A lysine flanked by leucine and valine sits in the middle of this binding site, a positive charge on a partly greasy stretch of β-strand. It belongs to our target, the biotin carboxyl carrier protein subunit of an acetyl-CoA carboxylase from Bacteroidota.

Target sequence: MYKATVNKKETFSVSTTKDTVLVKDKALNVDIKEISNDNYHILNADGKSFNAEVLEHNVELKTATVLINGNKYNIELKDKFDELLHSLGMDAGSAHKMNDLKAPMPGLVLKVLVNEGDEVKKDDALLVLEAMKMENIIKASADGIIKTIKIKERETVEKNQILIAFK

The binder is a nanobody, which starts as: QVQLQESGGGLVQAGGSLRLSCKASGITLSDYLTTWYRQAPGKERELVALILSSGETATVDSVKGRFTISRDNVQNTVYLEMNNLKPEDTAVYYCNALKARDDLEYWGQGTQVTVSS

Structure prediction before any mutation:
Amino acid sequence: MYKATVNKKETFSVSTTKDTVLVKDKALNVDIKEISNDNYHILNADGKSFNAEVLEHNVELKTATVLINGNKYNIELKDKFDELLHSLGMDAGSAHKMNDLKAPMPGLVLKVLVNEGDEVKKDDALLVLEAMKMENIIKASADGIIKTIKIKERETVEKNQILIAFK
Amino acid sequence: QVQLQESGGGLVQAGGSLRLSCKASGITLSDYLTTWYRQAPGKERELVALILSSGETATVDSVKGRFTISRDNVQNTVYLEMNNLKPEDTAVYYCNALKARDDLEYWGQGTQVTVSS
Repeated sequence: MYKATVNKKETFSVSTTKDTVLVKDKALNVDIKEISNDNYHILNADGKSFNAEVLEHNVELKTATVLINGNKYNIELKDKFDELLHSLGMDAGSAHKMNDLKAPMPGLVLKVLVNEGDEVKKDDALLVLEAMKMENIIKASADGIIKTIKIKERETVEKNQILIAFK
Repeated sequence: QVQLQESGGGLVQAGGSLRLSCKASGITLSDYLTTWYRQAPGKERELVALILSSGETATVDSVKGRFTISRDNVQNTVYLEMNNLKPEDTAVYYCNALKARDDLEYWGQGTQVTVSS
């Protein structure tokens, strides 16, 4: 089963069998004919026709841009694995969201603004690090839940040292 | 002699506002990381908000949108503006100034904030 999001607004459940595509658990009865490379003619059960062109397709990200009768649609597919990763804060293309927060540079931990178990959102302030005589607020790169804080105030850290583990 | 003097605490009804001040003498707060902490009875002291020497600020999630930290370099004073106060904000509020490179840290004596329901 997949979830298809169109133009970042509407989401549809989509599943397939060998012979059938189900959208919101209802079988779609469409006739699709490839006219030329990336160009399709689609006829639905009501006899309504559509001209479809695939403008862009990224298999790795599971995204596509299609032009249907002159209207552009941006499509993103997520499978059950992608949905599980998202619920854990581990989206495709964001390995940092799936992994612990690491120090971007050597420095001294001045303040920690969060506790274990806190739910954080992207750009929330997590800690203050002093590097090269400059104070830096280190912010969350993604939404997540704090599992373990591995550093303390006044602790020196090295580049890539793990500071905070996320669930 | 370095001193941090908090003021502006008091008793306020829920939904009300207070402005705390931390006036420094003997140091220049714009050279320090200044932090407001609070400690409720029977609880550990917790960080509330901070302002970097550069002037960049951060607050913890529980007070985000309600509390604002700022600094007046002419008055050598850091403020905590507290709006939409709740009973759980009741605590002694402490000012802390840190210059970690020089191993300097100073604390104020605290000011009581009490929010009644």

Numbering runs sequentially along each chain, with no antibody scheme, and that lysine is the target's K111. Every mutation is in the binder, and each mutant is compared with the working design, the best so far. All structures and outcomes here are computational predictions, plausible estimates rather than measured results.

## T35L

What is T35L likely to do to binding? Likely diminish it, and greatly. T35, in CDR1, only grazes the target's K111, and with leucine there the model cannot place the binder reliably. A larger side chain may crowd the lysine.

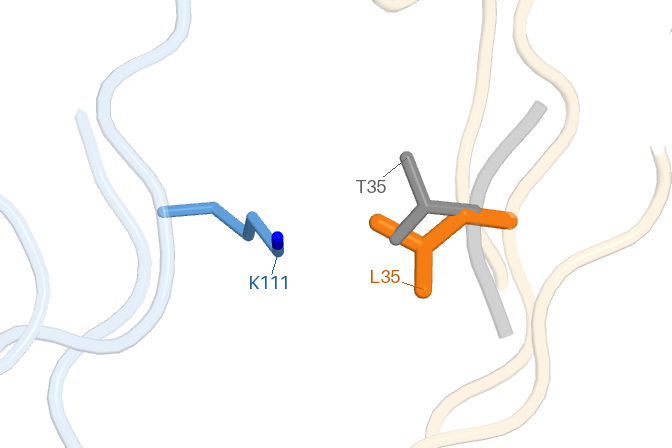
T35L near the target's K111, with the old side chain gray, the new one orange and target residues blue, as in all the close-ups. Here and below, any dashes link polar atoms that lie close in one sampled model; only those that persist from model to model count as bonds in the text.

## N96D

Briefly: N96D and binding? It is predicted to improve it. N96, in CDR3, hydrogen-bonds to the target's K111, and aspartate turns that into a salt bridge. Keeping the shape while adding a complementary charge probably explains the gain. N96D enters the working design.

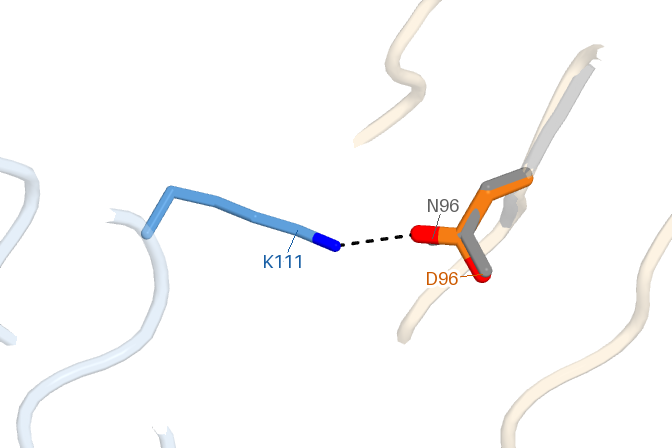
N96D beside the target's K111, with the old binder laid onto the new pose.

## L98F

Would you rate L98F as positive, negative or null for affinity? Null, most likely. L98, in CDR3, rests against the target's L110. Phenylalanine keeps that contact and also reaches R154, but the extra surface seems to buy nothing, so leucine stays.

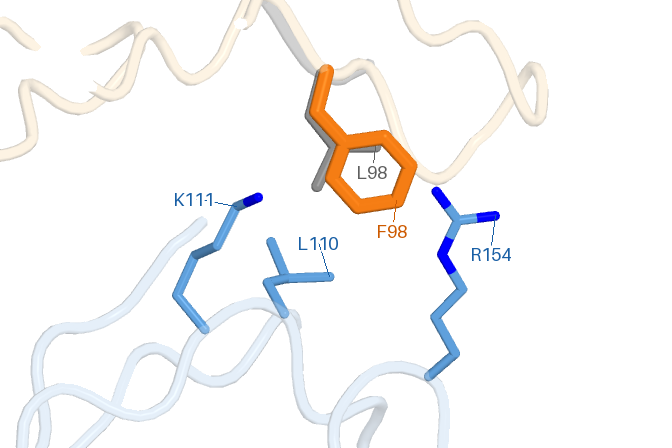
L98F with the target's L110, K111 and R154.

## A58S

Does A58S represent an improvement in binding? No, a predicted regression. A58, in CDR2, sits against the target's I137, whereas serine only brushes I137, L113 and A125. A hydroxyl is presumably a poor match for these nonpolar neighbors.

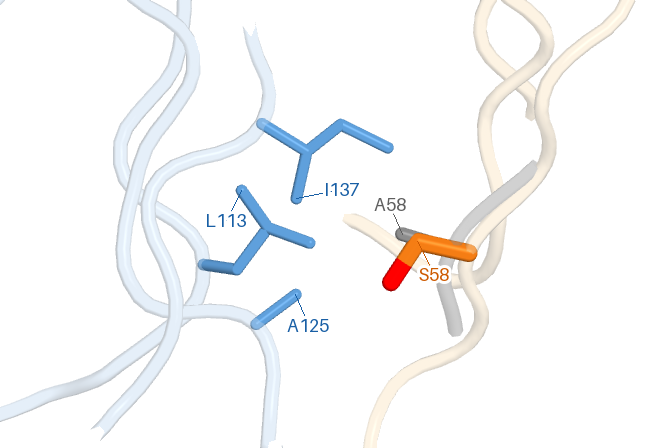
A58S among the target's L113, A125 and I137.

## T35P and L52M

With T35P and L52M, does the binder become less sticky toward the target? Yes, far less sticky in the prediction. T35 lies at the edge of the target's K111, while L52, in CDR2, nestles against V128, E135 and I137. The mutant finds no dependable pose. Proline could disturb the strand and methionine could fit less snugly, but we cannot separate them.

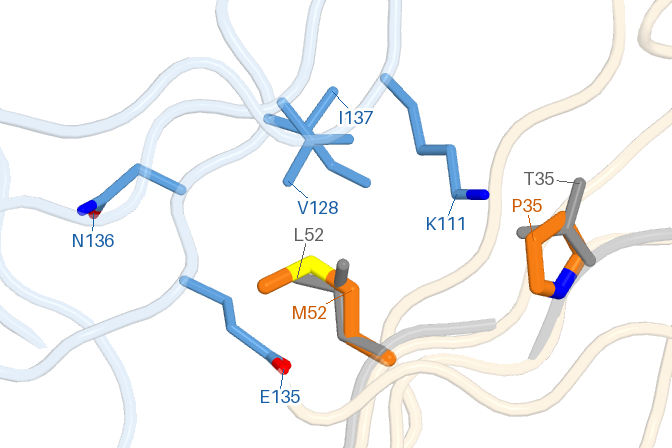
T35P and L52M laid onto the earlier pose, near the target's K111, V128, E135 and I137.

## L52Y

Does L52Y compromise recognition of the target? Yes, recognition is predicted to suffer badly. Leucine's contacts with the target's V128, E135 and I137 give way to an uncertain docking. The aromatic ring is plausibly too big for the space.

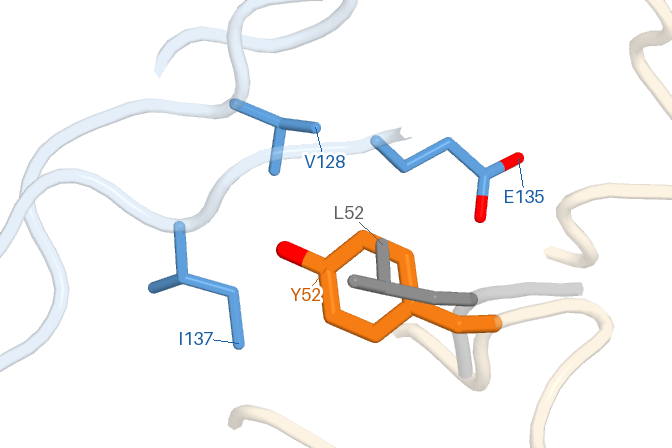
L52Y with the target's V128, E135 and I137.

## E56W and A100Y

What are E56W and A100Y likely to do to binding? Likely weaken it severely. In the working design, CDR2's E56 lies against the target's I137 and forms a salt bridge with K139, while CDR3's A100 touches L110. No convincing complex emerges for the mutant. The lost charge or either bulky ring could be responsible.

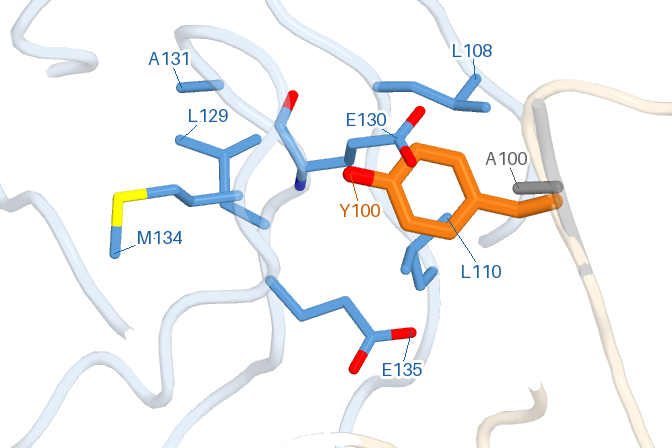
A100Y laid onto the earlier pose, among target residues including L108, L110 and E130.

## Y32L and S54T

Briefly: Y32L with S54T, and binding? The pair is expected to impair it greatly. Y32 in CDR1 and S54 in CDR2 both just skim the target's E135, yet the mutant has no reliable placement. Such faint contacts do not explain so large a loss.

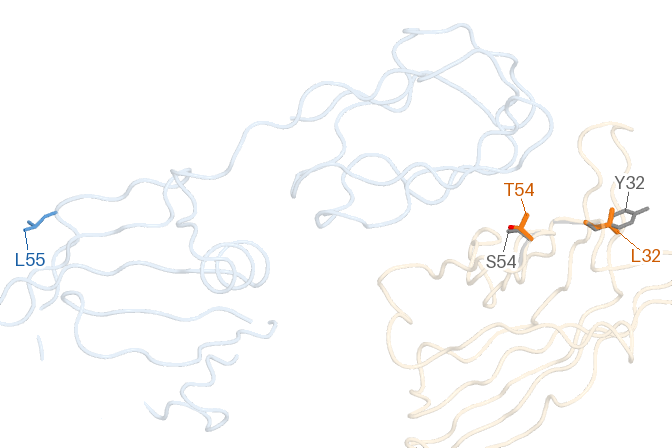
Y32L and S54T, with the target's L55.

## E56S and A58F

How would you rate E56S with A58F for affinity? Strongly negative, most likely. Serine gives up glutamate's hold on the target's I137 and K139, and phenylalanine trades alanine's contact with I137 for L113 and A125. Nearby, the binder's L50 loses L113, and both L50 and L52 lose V128. The hydrophobic patch seems to loosen, though this mutant alone cannot tell us which mutation does it.

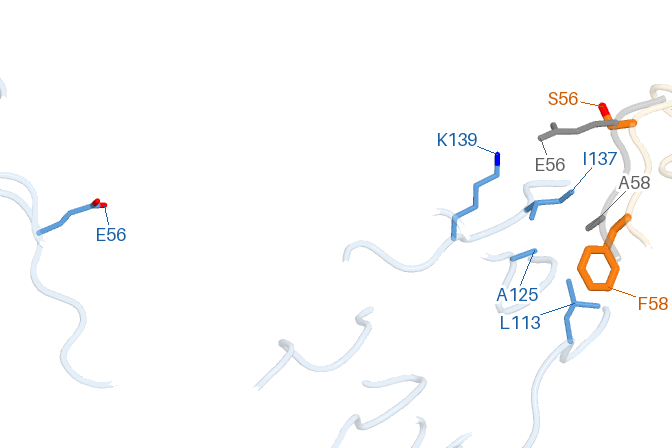
E56S and A58F near the target's L113, A125, I137 and K139.

## L50I and S54M

Do L50I and S54M improve binding? No, the model has it getting worse. L50, in CDR2, lies across the target's K111, L113 and V128. Isoleucine keeps L113 and picks up I137 but lets the others go, while the binder's L33 now reaches V128. Methionine at 54 skims E135 just as serine does. The shifted packing at 50 is the likelier cause, but is not tested alone.

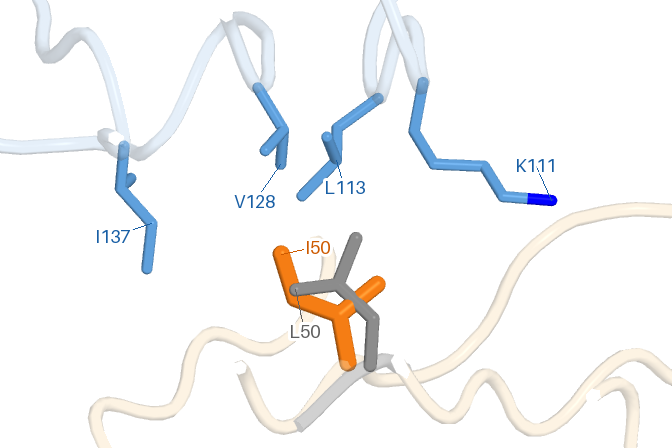
L50I with the target's K111, L113, V128 and I137.

## S53F

Does S53F make the binder less sticky? Yes, much less, by prediction. S53, in CDR2, hydrogen-bonds to the target's E135 through both backbone and side chain. With phenylalanine, the model no longer settles on a pose. The hydroxyl is gone, and the ring may also push the backbone away.

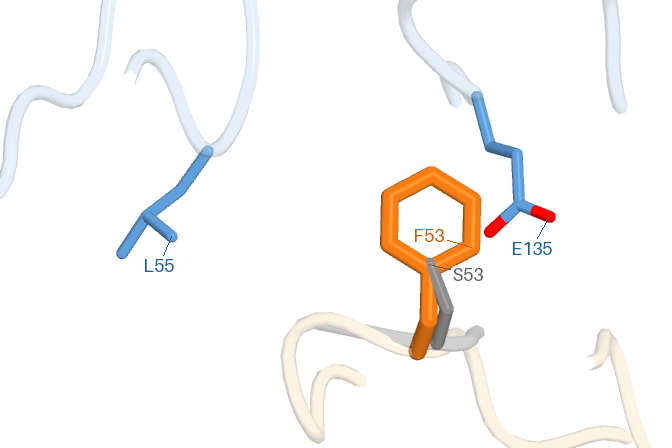
S53F laid onto the earlier pose, with the target's L55 and E135.

## L98D and R101S

Do L98D and R101S compromise recognition? No, recognition is predicted to improve. Position 98 leaves the target's L110 to lie along K111 and form salt bridges with K111 and R154. R101, in CDR3, presses against the target's similarly charged K133, whereas serine only brushes E130. The binder's L33 also gains contact with V128. New attraction and relieved repulsion may both contribute, and both mutations join the working design.

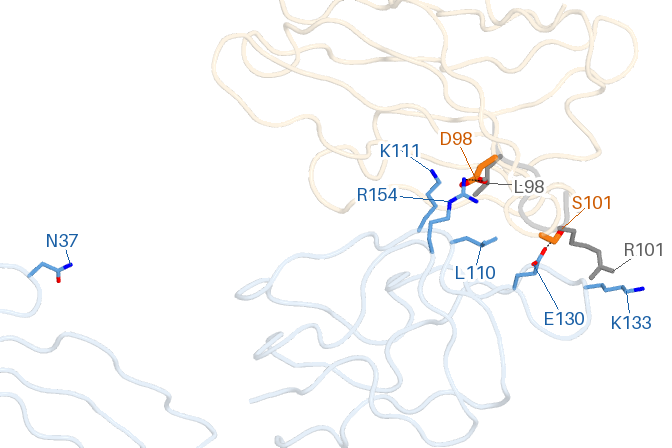
L98D and R101S among the target's L110, K111, E130, K133 and R154.

## E56S

What is E56S likely to do on its own? Likely diminish binding sharply. The salt bridge to the target's K139 disappears and firm contact with I137 fades to a graze, although the binder's A58 moves against I137. This suggests that glutamate's charge and reach matter, and that losing them could account for the earlier result with A58F.

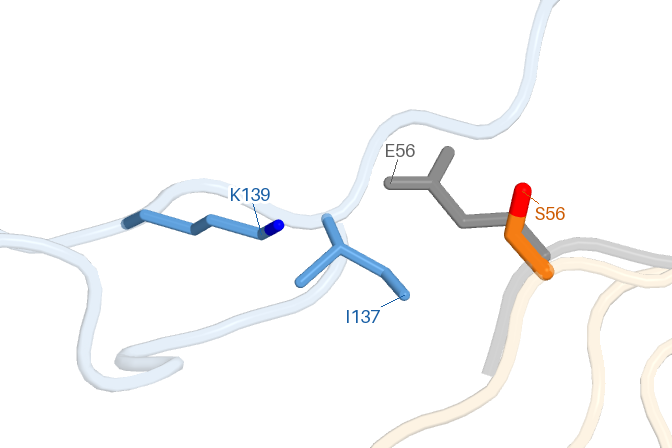
E56S with the target's I137 and K139.

## L33F and E56L

Briefly: L33F with E56L, and binding? A large impairment is predicted. L33, in CDR1, now fits among the target's L110, K111, V128 and E135, and the mutant yields no trustworthy docking. Phenylalanine may overfill that spot, but leucine at 56 also forfeits the salt bridge to K139, so the blame cannot be assigned.

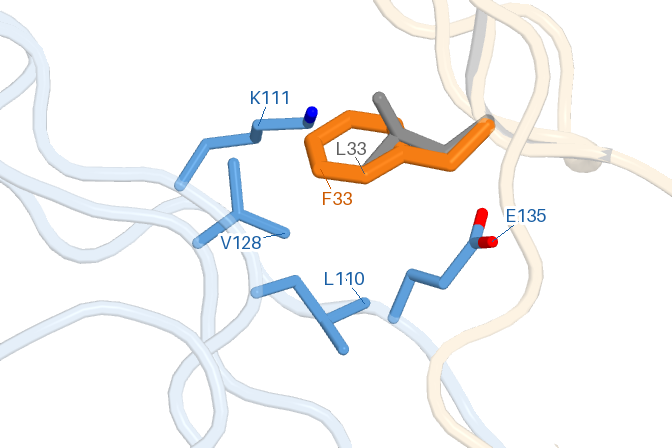
L33F laid onto the earlier pose, with the target's L110, K111, V128 and E135.

## L52Y in the current working design

Would you rate L52Y as positive, negative or null now that CDR3 has changed again? Strongly negative, most likely. Leucine still meets the target's V128, E135 and I137, and tyrosine again leaves the pose unresolved. The added salt bridges apparently cannot make up for a poor fit here.

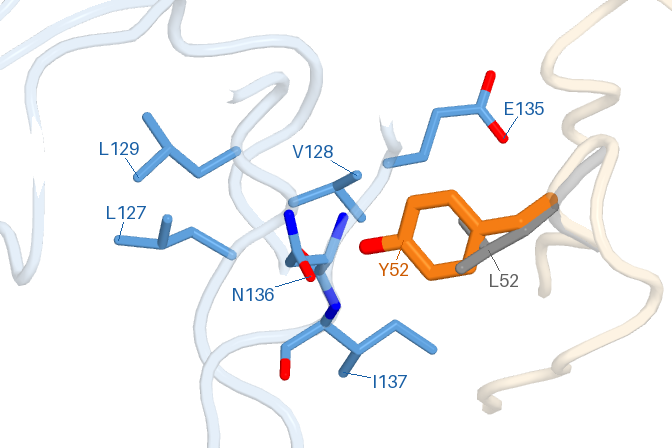
L52Y laid onto the earlier pose, near the target's V128, E135 and I137.

## T35V and L104I

Are T35V and L104I an improvement in binding? No, a modelled regression. Valine makes fuller contact with the target's K111 than threonine does, but CDR3's position 104 loses its light touch on R154, and the binder's L33 loses V128. More contact with the lysine does not guarantee a gain, though either mutation could be at fault.

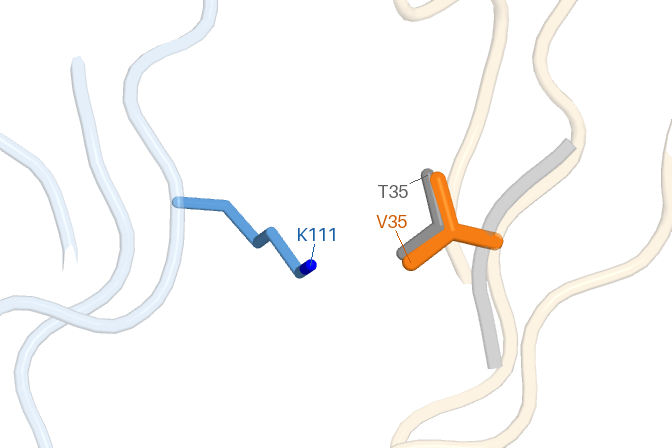
T35V beside the target's K111.

## What this target wants

The best design overall carries N96D, L98D and R101S. It is predicted to bind far better than the start, with moderate confidence in the modelled interface.

Final sequence: QVQLQESGGGLVQAGGSLRLSCKASGITLSDYLTTWYRQAPGKERELVALILSSGETATVDSVKGRFTISRDNVQNTVYLEMNNLKPEDTAVYYCDADKASDDLEYWGQGTQVTVSS

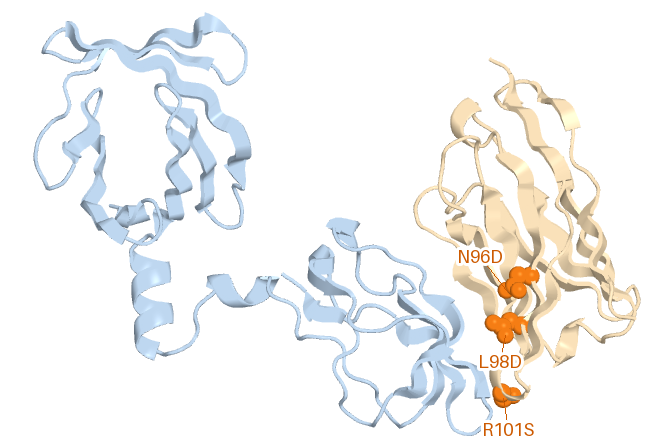
The final complex, with the target pale blue, the binder pale orange and the side chains that differ from the start as orange spheres.

The predictions favor acidic side chains facing the target's positive charges. The binder's D96 pairs with K111, D98 and E105 with both K111 and R154, and E56 with K139. The framework adds a hydrogen bond from Y37 to K111 and a salt bridge from K64 to the target's D124, although neither is tested.

They also favor leucines at binder positions 33, 50 and 52, which join L47 in covering the target's L110, L113, V128, I137 and the stem of K111. Small residues suit the spots in between: serine at 53 to hydrogen-bond with E135, alanine at 58 and threonine at 35.

The predictions argue against aromatic rings at 52 or 53, leucine at 35, a hydroxyl at 58 and removing the acid at 56. A positive charge at 101, beside the target's K133, is probably best left out too, though that evidence comes from a paired mutation.